# Mutating a nanobody against a putative RNA-binding protein

The target is a putative bacterial RNA-binding protein, or possibly one domain of it. The binder, a nanobody, sits against a glutamate-rich helical surface and a loop near the target's N-terminus.

Target sequence: MTQRKPLSPTQRKHLKGLAHALKPMVMVGKEGVTESVVTAADEVLATQELIKVRFQEFKEQRNELSEELAERANAHLVGIIGHMATLYRPHANPDKRKIRLPKA

Starting nanobody: QVKLQQSGGGLVQPGGSLRLSCAASESISRFLRVGWYRQAPGNQRELVATIYRFGIKEYADSVKGRFTISRDNAKNTVYLQMNNLEPGDTAVYYCNLRRFNSYGDPVDYWGQGTQVTVSS

Residues are numbered sequentially along each chain, without an antibody numbering scheme. All structures and outcomes here are computed predictions, plausible but unverified by experiment. Each variant is made from, and compared with, the best design so far, called the working design.

## F54L

The binder's F54, in CDR2, rests against target Q61, E64 and L65. How does F54L alter recognition of the target?

Result: Predicted recognition worsens, and F54 stays. No reliable pose emerges; leucine may be too small to cover the patch under the ring.

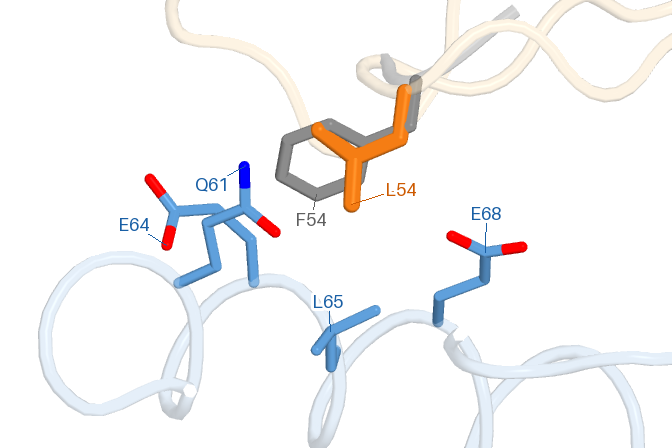
F54L beside target Q61, E64, L65 and E68, with the old side chain gray, the new one orange and target residues blue. Throughout, dashed lines are the polar contacts of just the one model drawn; the text goes by what most predictions agree on, which may be fewer bonds.

## P106Y

In CDR3, P106 makes a backbone hydrogen bond to target Q3. Would the P106Y variant bind more weakly than the working design, or more strongly?

Result: More weakly, the model predicts, so the variant is set aside. Its placement is uncertain, perhaps because this version of the binder relies on proline to shape the loop.

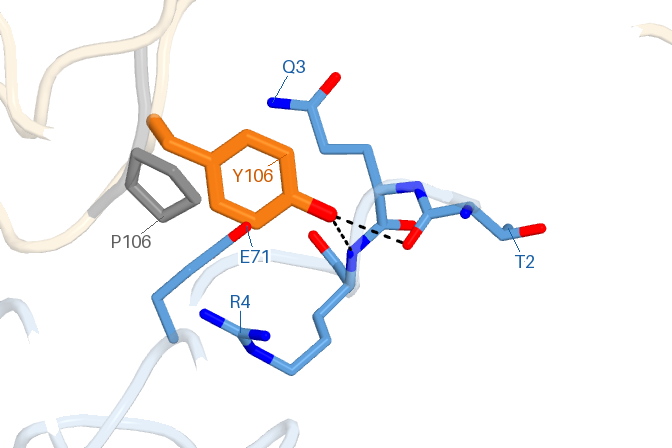
P106Y with target T2, Q3, R4 and E71.

## F54I, D105P and D108T

Binder F54 covers target Q61, E64 and L65. In CDR3, D105 touches target P6 and forms a salt bridge with R12, while D108 grazes target Q3. Hypothetically, would F54I, D105P and D108T together make binding worse or better?

Result: Far worse in the prediction, with no dependable pose, and none is kept. Losing the ring or the salt bridge could be responsible, but the effects cannot be separated.

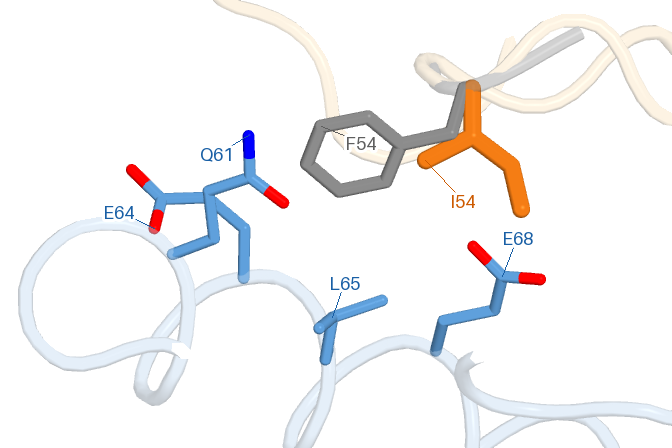
F54I, with the variant laid onto the earlier design's pose, near target Q61, E64, L65 and E68.

## N101L

N101, in CDR3, has no consistent contact with the target. Does N101L make the binder stick better?

Result: Yes, predicted binding improves, and N101L enters the working design. Leucine makes no lasting contact either, so the contacts do not explain the gain.

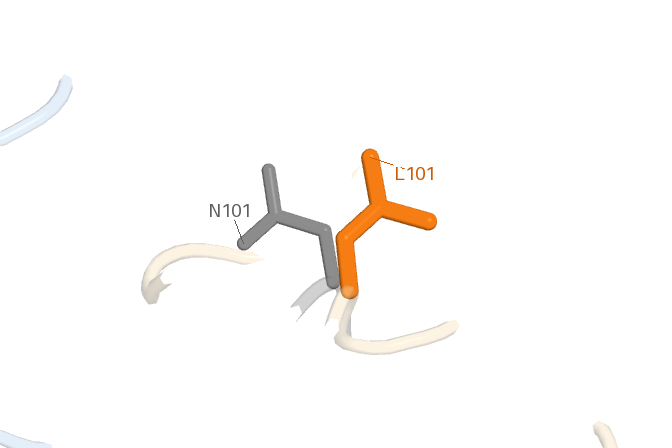
N101L, with no target residue close enough to draw.

## Y103F

CDR3's Y103 only brushes target R12. How does removing its hydroxyl through Y103F alter recognition?

Result: Modelled recognition is about the same, and Y103 stays. F103 makes a backbone hydrogen bond to R12, while binder F100 loses contact with target L77. These changes may offset each other.

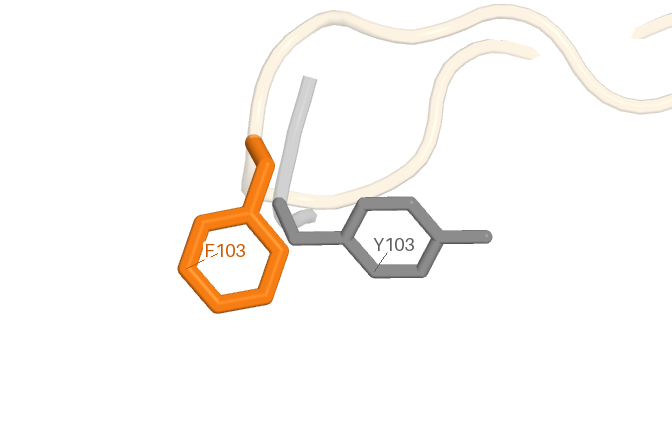
Y103F, with no target residue within drawing range.

## R53G

In CDR2, R53 lies against target E64 and forms salt bridges with E64 and E67. Would the R53G variant bind more weakly or more strongly?

Result: Much more weakly, by prediction, and it is dropped. The model cannot place it with confidence. Glycine removes a positive charge facing the acidic helix and may also loosen the loop.

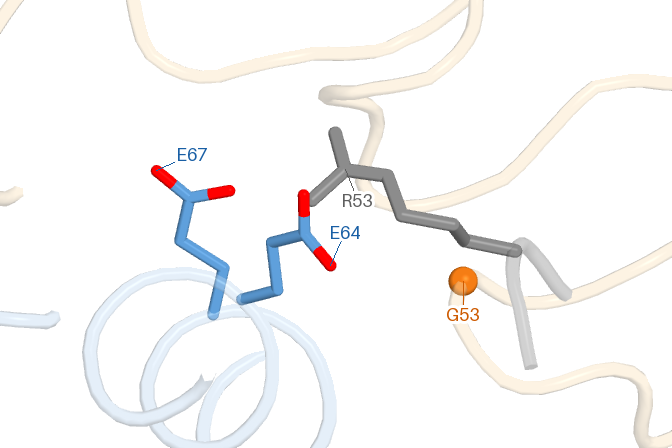
R53G beside target E64 and E67.

## R99P

R99, in CDR3, holds no stable contact with the target. Would R99P make this binder worse or better?

Result: Better, as computed, and R99P is carried forward. Proline lightly touches target R4, and the pose shifts. Binder I56 now meets target R72, F100 meets target E64, and L101 gains a backbone hydrogen bond to target E67. Binder L32, R53 and F100 lose their packing against target E67, E64 and L77, respectively. Proline's restricted backbone may hold CDR3 in a more suitable shape.

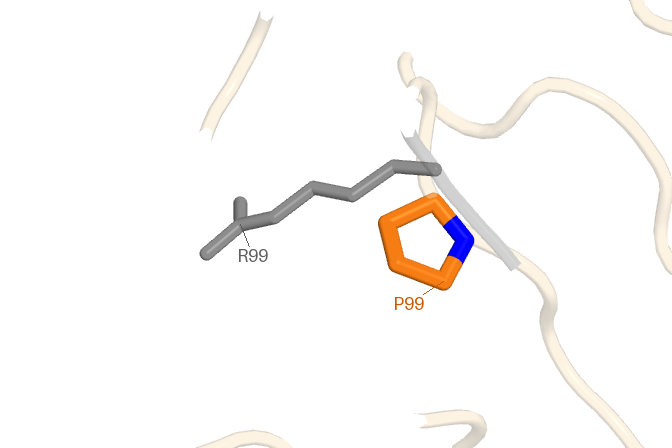
R99P, with no target residue near enough to show.

## R53K

Binder R53 now only skims target E64. Does R53K help the binder stick?

Result: Yes, binding is predicted to improve, and K53 is kept. Lysine settles against E64 and forms a salt bridge with it. Unlike glycine it preserves the charge, and it seems to fit the shifted pose better than arginine.

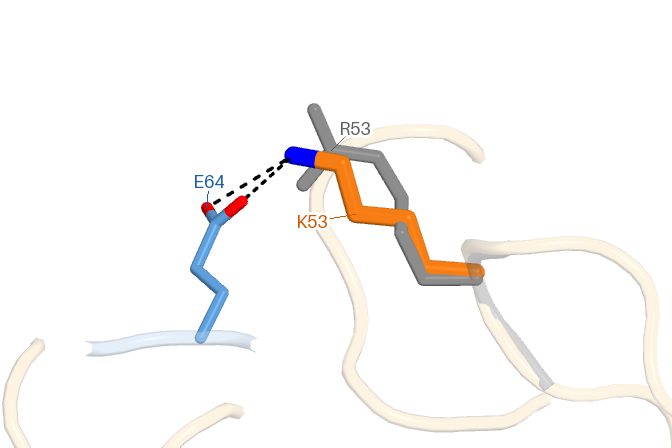
R53K beside target E64.

## I56T, E58M and P106Y

In CDR2, I56 leans on target R72, and E58 forms a salt bridge with that arginine but lies near the target's like-charged E35. Binder P106 makes a backbone hydrogen bond to target R4. How do I56T, E58M and P106Y together alter recognition?

Result: Predicted recognition improves, and all three join the working design. T56 grazes target E68 and R72, M58 lies along R72, and Y106 rests on target P6. Target E71 gains packing from binder R33 and a hydrogen bond from binder Y52.

Methionine may relieve repulsion from E35, but no single mutation can take the credit. P106Y fares worse alone in the starting design, so either its setting matters or its companions outweigh a cost.

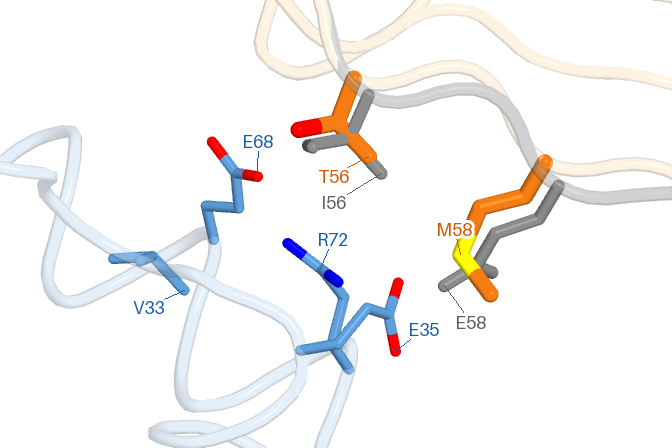
I56T and E58M with target V33, E35, E68 and R72.

## Y106F

Binder Y106 sits against target P6. Would the Y106F variant bind more weakly or more strongly?

Result: Probably neither; predicted binding is roughly equal, and Y106 stays. Phenylalanine keeps the P6 contact, suggesting that the hydroxyl adds little.

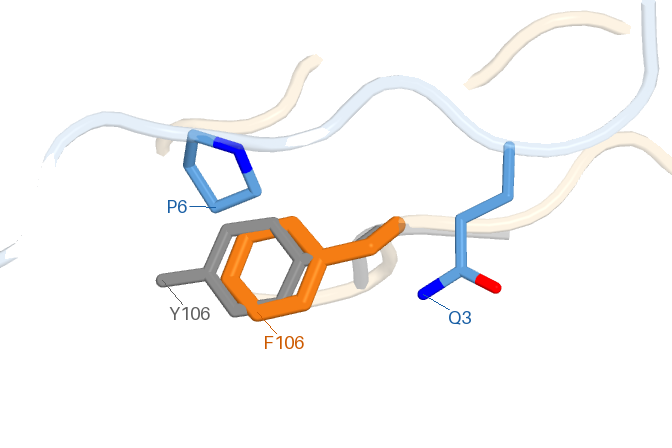
Y106F near target Q3 and P6.

## Y52M

CDR2's Y52 spans target E68, E71 and R72 and hydrogen-bonds to E71. Hypothetically, would Y52M make binding worse or better?

Result: Far worse, according to the model, so Y52 remains. Methionine reaches the same residues but lacks the hydrogen bond. Binder R33 also stops packing against E71, although binder L32 gains contact with target E67. A flexible nonpolar chain apparently cannot replace a rigid ring with a hydroxyl.

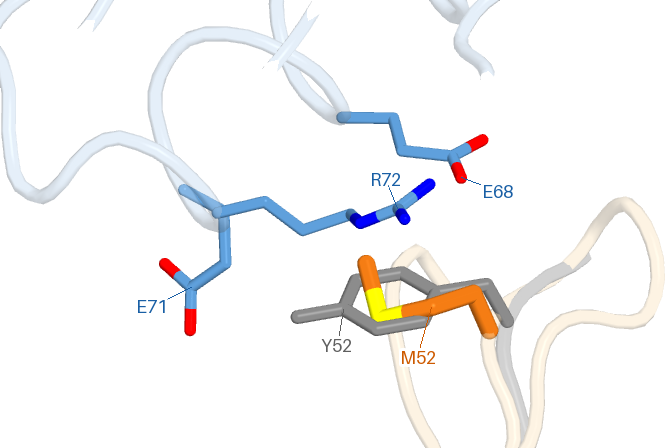
Y52M against target E68, E71 and R72.

## P99S

Binder P99 now has a backbone hydrogen bond to target R4. Does P99S make the binder stick better?

Result: No, predicted binding is much worse, and proline is retained. Serine has no persistent target contact, and the pose moves. Binder R98 leaves target R4, shedding both packing and a like-charge encounter, and binder L32 trades target E68 for E67. New hydrogen bonds link binder T56 to target E68 and the backbone of binder Y103 to target R12, but evidently do not compensate. As with arginine here, the loop may lack proline's restraint.

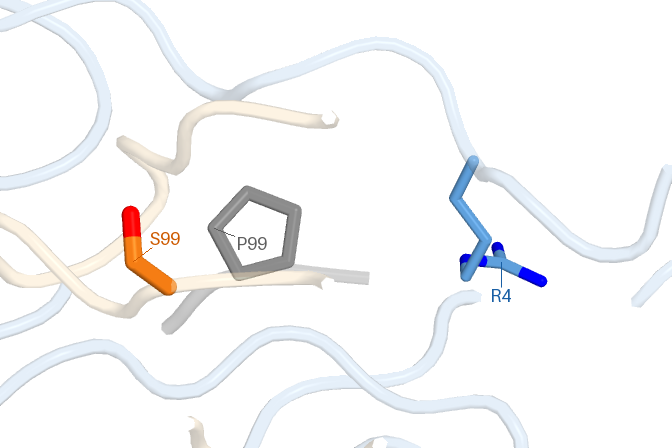
P99S near target R4.

## Y52V, F54G and D105K

Binder Y52 contacts target E68, E71 and R72, F54 covers target Q61, E64 and L65, and D105 just reaches target R4. How do Y52V, F54G and D105K alter recognition?

Result: Computed recognition worsens sharply, and all three are discarded. V52 touches only E71 and R72, while G54 and K105 make no sustained contact. In the shifted pose, binder K53 loses target E64 and binder R98 loses its packing against R4, though binder L32 and Y103 gain contact with target E67 and E64, respectively. Removing both rings is a plausible cause, but the charge reversal may contribute.

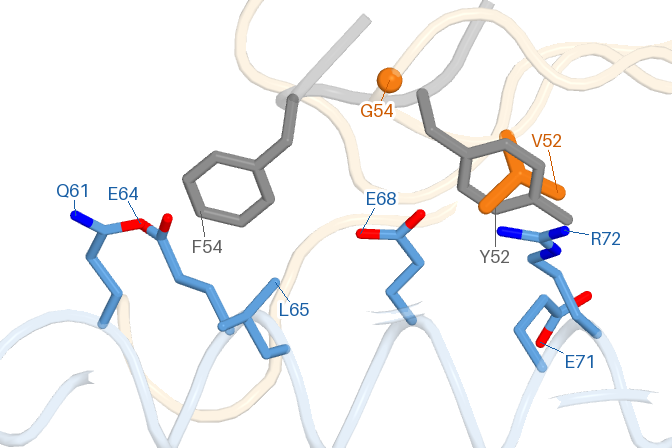
Y52V and F54G with target Q61, E64, L65, E68, E71 and R72.

## Y52N

Binder Y52 lies across target E68, E71 and R72, with its hydrogen bond to E71. Would the Y52N variant bind more weakly or more strongly?

Result: Far weaker binding is expected, with no trustworthy pose, and tyrosine stays. Asparagine can form hydrogen bonds but probably lacks the reach and surface. Together with methionine, it suggests that this position needs both bulk and a polar tip.

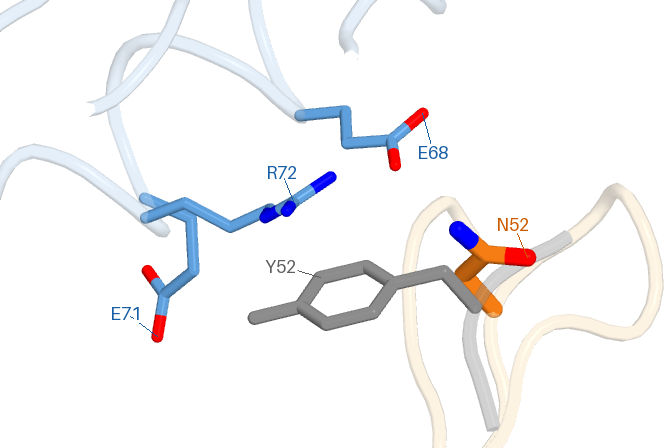
Y52N beside target E68, E71 and R72.

## Y106I

The ring of binder Y106 touches target P6. Would Y106I make binding worse or better?

Result: Neither, in the prediction, so the working design is unchanged. Isoleucine also nestles against P6, which appears to accept a nonpolar partner with or without a ring.

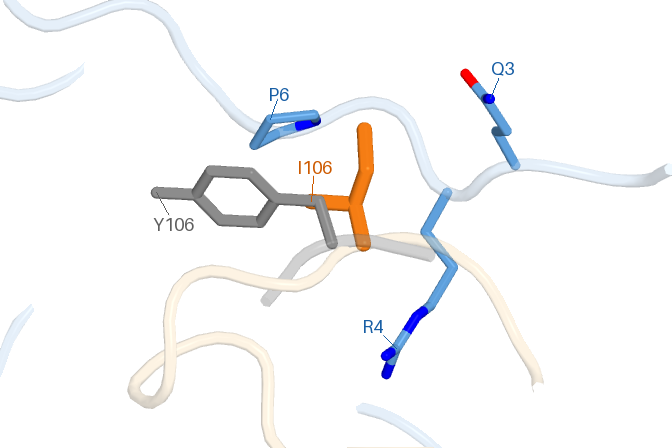
Y106I with target Q3, R4 and P6.

## F54R

Binder F54 presses against target Q61, E64 and L65. Does F54R make the binder stick better?

Result: No, modelled binding worsens, and F54 is kept. Arginine retains only the L65 contact and forms no salt bridge, despite the nearby glutamates. This patch seems to prefer a broad, flat side chain to an added charge.

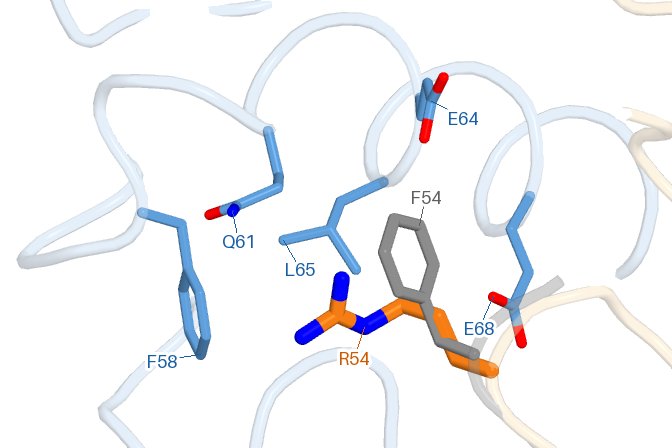
F54R among target F58, Q61, E64, L65 and E68.

## The final design

The best design overall carries R53K, I56T, E58M, R99P, N101L and P106Y. It is predicted to bind far better than the starting nanobody, and its interface is modelled with confidence.

Final sequence: QVKLQQSGGGLVQPGGSLRLSCAASESISRFLRVGWYRQAPGNQRELVATIYKFGTKMYADSVKGRFTISRDNAKNTVYLQMNNLEPGDTAVYYCNLRPFLSYGDYVDYWGQGTQVTVSS

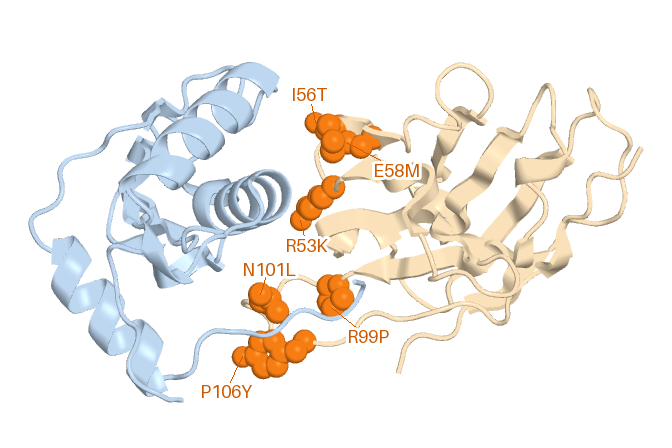
The whole final complex, with the target pale blue, the binder pale orange and side chains that differ from the start as orange spheres.

## What does this target want from a binder?

Along the target's helix, the predictions favor aromatic rings flanked by positive charges. Binder Y52 covers target E68, E71 and R72 and hydrogen-bonds to E71, while binder F54 covers target Q61, E64 and L65. Binder K53 pairs with target E64, and binder R33 and R98 pair with target E71. Binder M58 adds packing against target R72, though its own contribution is untested.

In CDR3, they favor proline at 99, which bonds through its backbone to target R4 and probably positions binder F100 through Y103 near target E64 and E67. Leucine is preferred to asparagine at 101. At 106, tyrosine, phenylalanine and isoleucine serve about equally against target P6.

The predictions argue against replacing the rings at 52 and 54, stripping the positive side chain from 53, or giving up proline at 99. Even on this acidic surface, they favor positive charge where it can form a salt bridge without displacing an aromatic ring.